Design review: an antibody Fv against a cupredoxin domain-containing protein from Hoeflea

Target, cupredoxin domain-containing protein: MSSITRRQFGGVLAAGCAGLLLGAREGRAATTHQIEIKSFHFKPERLVIKAGDTVEWVNHDIAPHTATADDKSWDTKTLRKNKSGSITFADAGTQTYYCKFHRKMVGEIIIE
Starting Fv, heavy chain (HC) then light chain (LC): VH: QVQLVESGGGVVQPGRSLRLSCAASGFTFSDYSMHWVRQAPGKGLEWVAIIRSDDGKKYYADSVKGRFTISRDNSKNTLHLQMNSLRAEDTAIYYCARDAIYSGRGYSTGIMDVWGQGTTVTVSS VL: QSVLTQPPSVSEAPRQRVTISCSGSSSDMDDLVINWYQQFPGKAPKLLIYYDTVRASGVSDRFSGSKSGTSASLAISGLQSEDEAYYYCAAWDHDIDAMVFGGGTKLTVL

The site is a group of target loops that mixes greasy and charged surface. Phe40, Ile62, Ala63, Pro64 and Phe101 offer nonpolar or aromatic contact. Lys77, Arg80, Lys100, Arg103 and Lys104 make the patch strongly basic, with Asp75 as an acidic exception. Ser39 and Thr78 add polar groups.

In the starting model, HC Tyr102 and Tyr107 in CDR-H3 lie against target Phe40, and Tyr107 also reaches His102 and Lys104. HC Asp54 in CDR-H2 pairs with target Lys104. On the light chain, Asp31 (CDR-L1) pairs with target Lys100 and Asp52 (CDR-L2) with target Arg80. LC Val33, Tyr51 and Val54 cover the nonpolar patch from Ile62 to Pro64, with Val33 also touching Phe101. LC His94 (CDR-L3) packs against target Phe101 and hydrogen-bonds to its backbone.

Residue numbers run sequentially along each chain. Every structure and every verdict here is computed; none has been measured at the bench. Each mutant is built on the running best, which at first is the starting Fv.

1. This mutant carries LC p.Val33Gly, LC p.Val54Asn and LC p.Asp95Gly. It is predicted to be harmful, so the starting Fv remains the running best. Before the swaps, Val33 sits on target Pro64 and Phe101, Val54 on target Ile62, and Asp95 only skims target Arg103. The mutant's pose is too uncertain to read new contacts from. A likely factor is the loss of nonpolar side chain at 33 and 54, facing a greasy part of the target, but the three swaps cannot be separated.

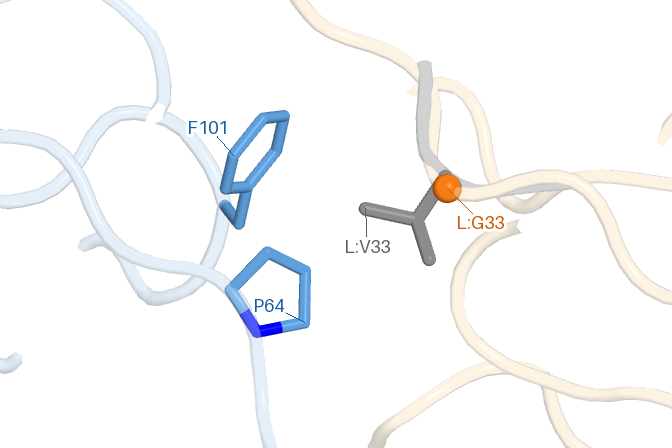
LC p.Val33Gly beside target Pro64 and Phe101, with the mutant laid onto the earlier pose; old side chain gray, new one orange, target blue. Each close-up shows one of several predicted models, with close polar atoms joined by dashes; the text follows the consensus of the predictions, so the two can differ.

2. Here the swaps are HC p.Asp31Asn, LC p.Val54Leu and LC p.His94Tyr. Together they are predicted to be harmless, scoring level with the running best, which does not change. HC position 31, in CDR-H1, has no steady target contact with either residue. LC Leu54 rests on target Ile62 as Val54 does, and LC Tyr94 keeps both the packing on target Phe101 and the hydrogen bond to its backbone. The even result probably reflects how much of the contact pattern survives, although LC Asp31 now lies near the like-charged target Asp75.

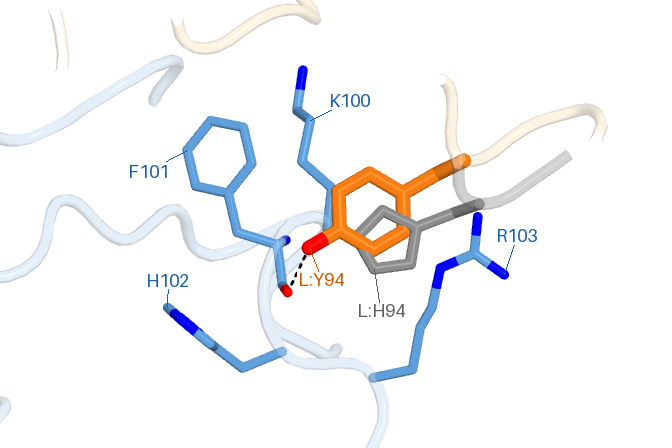
LC p.His94Tyr beside target Lys100, Phe101, His102 and Arg103.

3. The next mutant combines HC p.Arg105Tyr, LC p.Asp30Glu and LC p.His94Phe. It is predicted to stabilize the complex, and it becomes the running best. HC Arg105, in CDR-H3, has only a marginal contact with target His41; Tyr105 packs on target Phe40 and His41 and hydrogen-bonds to His41. LC Glu30 gains a hydrogen bond from its own backbone to target Arg80. LC Phe94 gives up the hydrogen bond to target Phe101 but packs on both Phe101 and Lys100. The pose also shifts, costing HC Asp54 its salt bridge with target Lys104 and HC Tyr107 its packing on Phe40. Added aromatic contact may explain the gain, but no one swap can be credited.

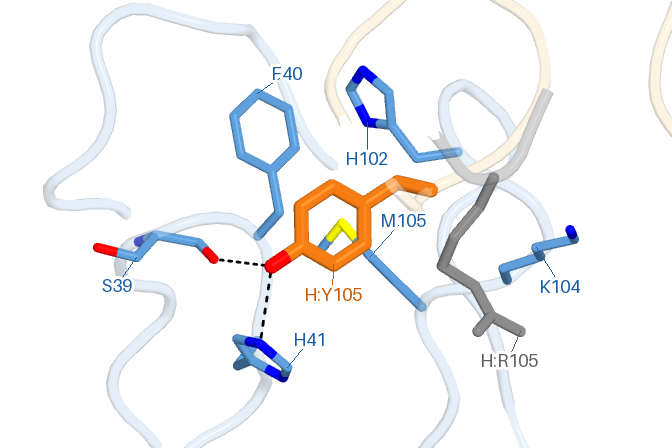
HC p.Arg105Tyr beside target Ser39, Phe40, His41, His102, Lys104 and Met105, with the old binder laid onto the new pose.

4. A single swap follows, HC p.Gly110Asp in CDR-H3. The mutant scores about level with the running best and is not carried forward. Neither Gly110 nor Asp110 holds a steady target contact, yet the pose moves. HC Tyr102 adds packing on target Ala63, Tyr107 returns to Phe40, and Tyr105 trades its contacts with His41 for packing on Ser39. These gains and losses may roughly cancel.

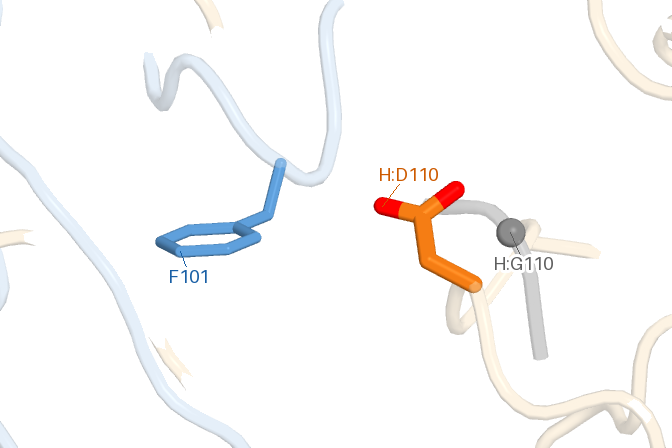
HC p.Gly110Asp, with target Phe101 nearby.

5. HC p.Gly110Asp appears again, this time with LC p.Tyr51Leu in CDR-L2. The pair is predicted to be helpful, and both swaps enter the running best. The heavy-chain contacts rearrange just as they do with Asp110 alone, so the improvement appears to depend on Leu51. That is a surprise from contacts alone, since Tyr51 packs on target Ala63 and Pro64 while Leu51 keeps only Pro64. A smaller, purely nonpolar side chain may simply suit this greasy spot better. Leu51 without Asp110 is untested.

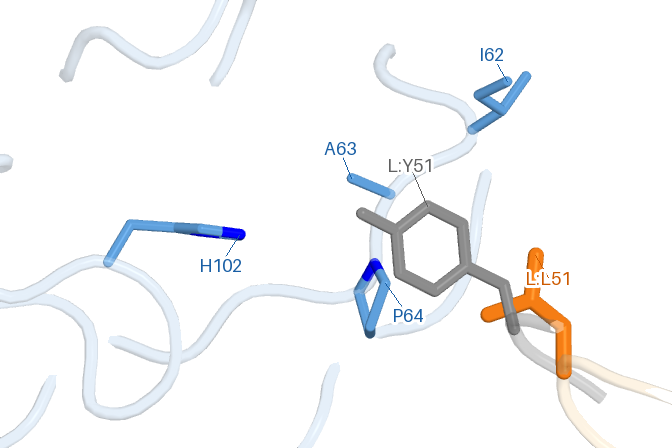
LC p.Tyr51Leu beside target Ile62, Ala63, Pro64 and His102.

6. LC p.Asp31Trp is tried alone. It is predicted to destabilize the complex severely, and the running best stands. Asp31 forms a salt bridge with target Lys100, packs on Lys77, and hydrogen-bonds to Thr78 through both its side chain and its backbone, despite sitting near the like-charged Asp75. Trp31 packs on Asp75, Lys77 and Lys100 and keeps the backbone hydrogen bond, but it has no negative charge to offer the lysines. That missing charge is the likeliest reason for the drop, and the added aromatic surface does not make up for it.

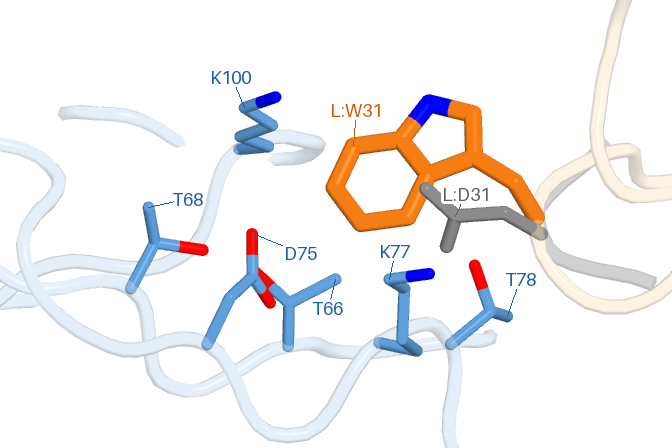
LC p.Asp31Trp beside target Thr66, Thr68, Asp75, Lys77, Thr78 and Lys100.

7. Three swaps come together: HC p.Tyr105Phe, HC p.Ser108Val and LC p.Phe94His. The mutant scores below the running best, which is kept. HC Phe105 holds the packing on target Ser39 and Phe40 but lacks the hydroxyl, and the hydrogen bond to Ser39 goes with it. HC position 108 has only marginal contact before and after. LC His94 packs on target Lys100 and Phe101 as Phe94 does, and adds a hydrogen bond to the backbone of Lys100. The lost polar contact at 105 may contribute, but the blame cannot be assigned.

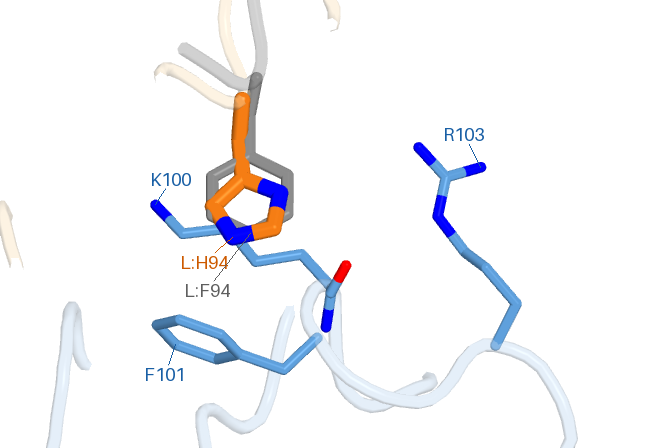
LC p.Phe94His beside target Lys100, Phe101 and Arg103.

8. The heavy chain takes HC p.Asp54Tyr, HC p.Tyr105Asn and HC p.Tyr107Asn. This mutant is predicted to be strongly harmful, and the running best is unchanged. Asp54 hydrogen-bonds through its backbone to target Lys104, whereas Tyr54 packs on Arg103. Asn105 retains Phe40 but loses Ser39, and Asn107 loses both Phe40 and His102. Exchanging two aromatic side chains for small polar ones beside target Phe40 is a plausible cause, with the share of each swap unknown.

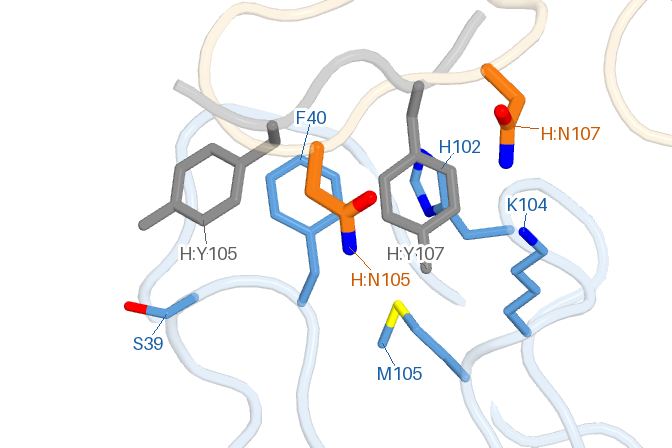
HC p.Tyr107Asn and HC p.Tyr105Asn beside target Ser39, Phe40, His102, Lys104 and Met105.

9. HC p.Asp55Phe, LC p.Asp31Glu and LC p.Phe94Asn make up this mutant. It scores far below the running best in the predictions and is dropped. HC Phe55 packs on target Lys104, where Asp55 has only a marginal contact. LC Glu31 keeps the salt bridge with target Lys100 but loses the side-chain hydrogen bonds to Thr78. LC Asn94 lies on the same two target residues as Phe94, Lys100 and Phe101, and LC Asp95 even gains a salt bridge with Lys100. The listed contacts do not account for so large a drop; losing an aromatic ring at 94 is one possible factor.

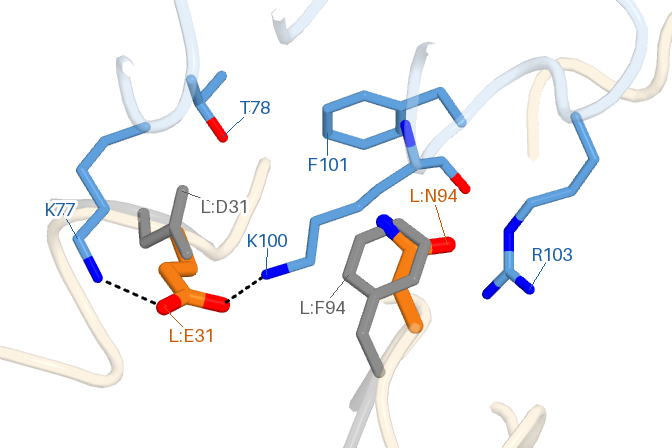
LC p.Asp31Glu and LC p.Phe94Asn beside target Lys77, Thr78, Lys100, Phe101 and Arg103.

10. HC p.Asp54Leu is paired with LC p.Asp31Thr. The pair is predicted to destabilize the complex by a wide margin, leaving the running best in place. HC Leu54 has only a slight contact with target Lys104, without the backbone hydrogen bond seen with Asp54. LC Thr31 keeps its backbone hydrogen bond to target Thr78 but loses the salt bridge with Lys100 and the packing on Lys77. Both swaps remove a negative charge near target lysines, which probably hurts, though their effects are not separated.

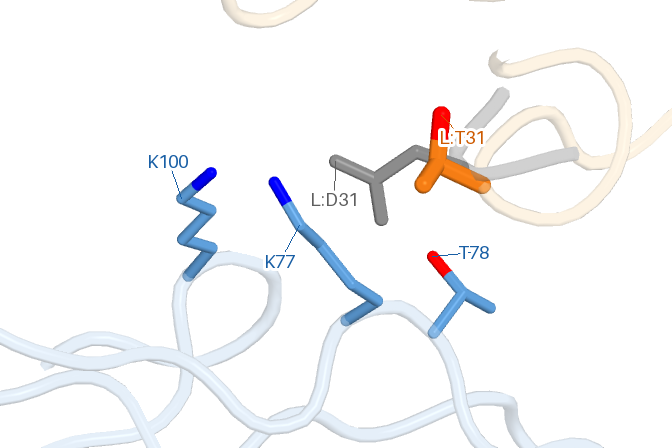
LC p.Asp31Thr beside target Lys77, Thr78 and Lys100.

11. The light chain takes LC p.Asp31Leu, LC p.Asp52Tyr and LC p.Phe94Asn. The result is predicted to be far worse than the running best, which carries on. In the running best, Asp31 pairs with target Lys100, Asp52 pairs with target Arg80, and Phe94 packs on Lys100 and Phe101. The model does not place this mutant reliably enough to describe its new contacts. Removing two acids that face basic target residues is a reasonable suspect, with the change at 94 confounding it.

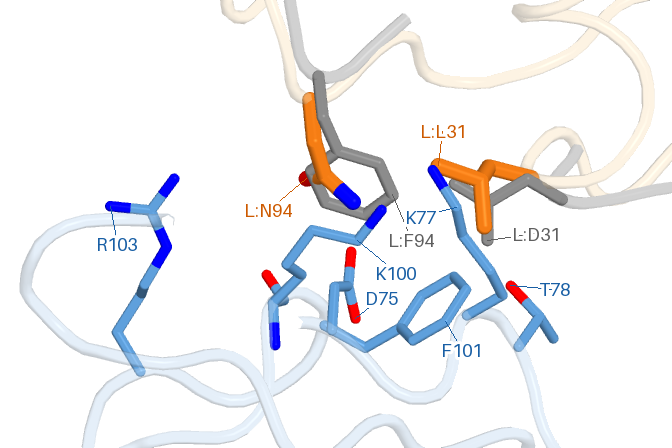
LC p.Asp31Leu and LC p.Phe94Asn beside target Asp75, Lys77, Thr78, Lys100, Phe101 and Arg103, with the mutant laid onto the earlier pose.

12. Three modest swaps are combined: HC p.Asp54Glu, LC p.Glu30Asp and LC p.Leu51Val. They are predicted to be harmful as a set, and none is adopted. LC Asp30 makes the same backbone hydrogen bond to target Arg80 as Glu30, and LC Val51 packs on target Pro64 as Leu51 does. The visible loss is at HC 54, where Glu keeps the charge but only grazes target Lys104 and lacks the backbone hydrogen bond. That may matter, but the smaller side chain at LC 51 could as well.

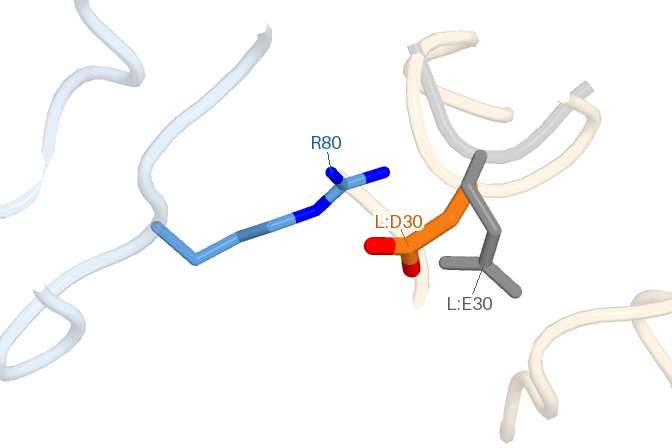
LC p.Glu30Asp beside target Arg80.

13. This mutant has HC p.Tyr105Trp and LC p.Asp52Glu. It scores about the same as the running best, so the swaps look harmless together but are not carried forward. HC Trp105 packs on target Ser39 and Phe40 like Tyr105, without the hydrogen bond to Ser39. LC Glu52 preserves the salt bridge with target Arg80. Keeping an aromatic ring at one position and an acid at the other probably explains the tie.

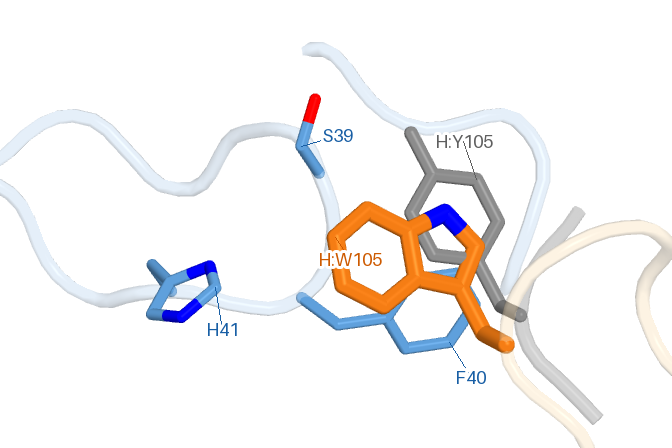
HC p.Tyr105Trp beside target Ser39, Phe40 and His41.

14. HC p.Tyr102Met and LC p.Asp97Glu are tested together. The mutant is predicted to be much worse than the running best, which holds its place. HC Met102 still packs on target Phe40 and Ala63, but without an aromatic ring. LC Asp97, in CDR-L3, forms a salt bridge with target Arg103 that Glu97 does not recover; HC Asp55 picks up a salt bridge to Arg103 instead, while HC Lys57 comes near the same like-charged residue. The lost ring and the displaced salt bridge are both candidates, and nothing here separates them.

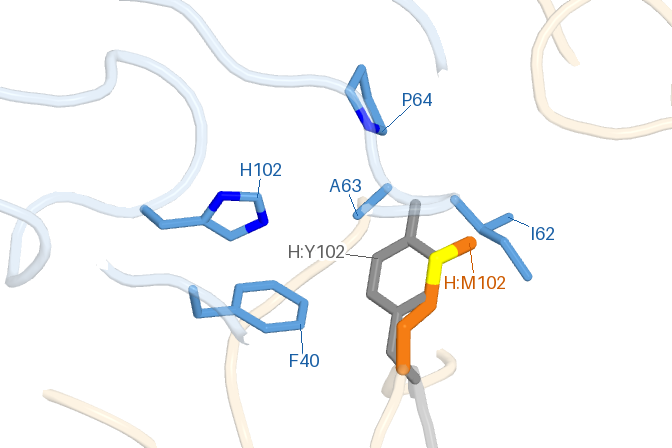
HC p.Tyr102Met beside target Phe40, Ile62, Ala63, Pro64 and His102.

15. LC p.Met99Leu is a single swap in CDR-L3. It scores above the running best and is predicted to be helpful, so Leu99 is carried forward. Neither Met99 nor Leu99 has a steady contact with the target, and no other contact change is seen. The interface therefore gives no explanation; an effect within the antibody is possible but not shown.

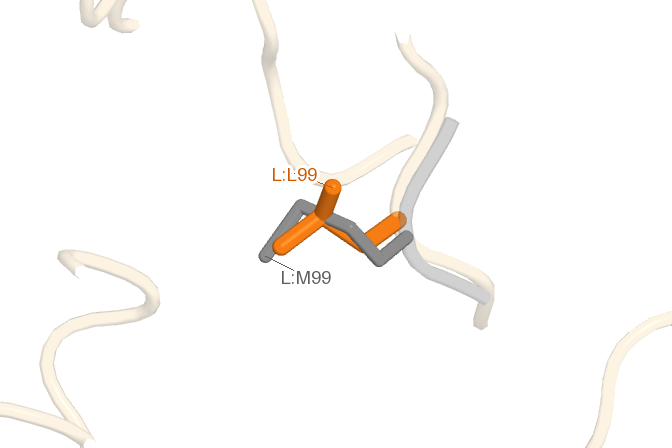
LC p.Met99Leu, with no target residue close enough to be drawn.

16. LC p.Glu30Leu and LC p.Asp31Glu are made side by side in CDR-L1. The pair is predicted to be harmful, and the running best is retained. Leu30 loses the backbone hydrogen bond to target Arg80 and only brushes Thr78. Glu31 keeps the salt bridge with target Lys100 and adds one with Lys77, but its side chain no longer hydrogen-bonds to Thr78. The shorter acid at 31 may fit this spot better, although the change at 30 clouds the reading.

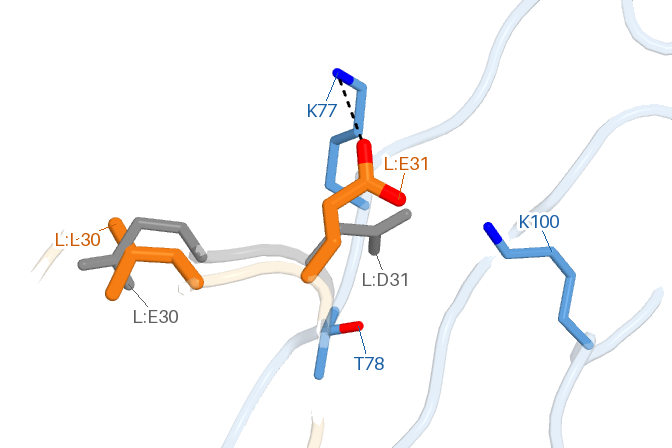
LC p.Asp31Glu and LC p.Glu30Leu beside target Lys77, Thr78 and Lys100.

The overall best is therefore the Fv from paragraph 15. It differs from the start by HC p.Arg105Tyr, HC p.Gly110Asp, LC p.Asp30Glu, LC p.Tyr51Leu, LC p.His94Phe and LC p.Met99Leu. It is predicted to be far better than the start, with moderate confidence in its interface.

Final Fv, heavy chain then light chain: VH: QVQLVESGGGVVQPGRSLRLSCAASGFTFSDYSMHWVRQAPGKGLEWVAIIRSDDGKKYYADSVKGRFTISRDNSKNTLHLQMNSLRAEDTAIYYCARDAIYSGYGYSTDIMDVWGQGTTVTVSS VL: QSVLTQPPSVSEAPRQRVTISCSGSSSDMEDLVINWYQQFPGKAPKLLIYLDTVRASGVSDRFSGSKSGTSASLAISGLQSEDEAYYYCAAWDFDIDALVFGGGTKLTVL

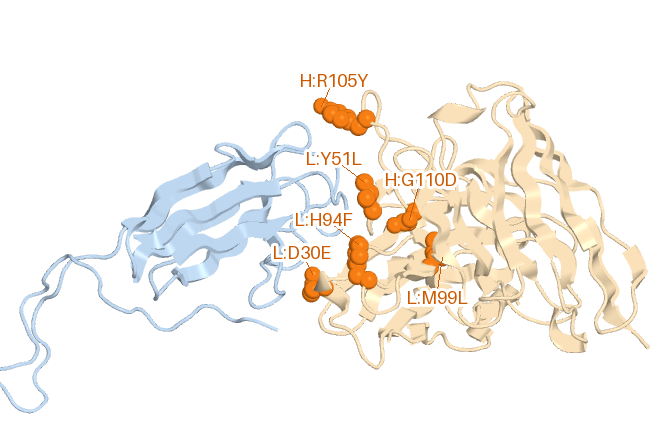
The whole final complex, target pale blue and binder pale orange, with the side chains that differ from the start as orange spheres.

What this target wants from a binder, as far as the predictions go, is acid for its basic rim and aromatic or nonpolar side chains for its greasy centre. The clearest position is LC 31. Asp there engages target Lys77, Thr78 and Lys100, and Trp alone is strongly unfavorable. Thr and Leu appear only in mutants that fall far behind, and Glu, which keeps the charge, appears only in losing combinations. LC 52 also favors an acid to pair with target Arg80; Glu is tolerated alongside HC Trp105.

In CDR-H3, the predictions favor aromatic side chains at HC 102, 105 and 107, around target Phe40. Tyr and Trp both serve at 105, while the mutants with Asn at 105 and 107, or Met at 102, score far lower in combination with other swaps. At LC 94, Phe belongs to the best design and Tyr is harmless in its group, whereas Asn appears only in poor combinations.

Near target Pro64, LC 51 favors Leu over Tyr when HC Asp110 is present, and Val33 is best left nonpolar. HC Asp54 is also worth keeping, since every mutant that changes it loses ground, though never as a lone swap. LC Leu99 is favored for reasons the contacts do not reveal. The main things to avoid are removing acids that face the target's lysines and arginines, and placing small polar residues where the binder meets Phe40.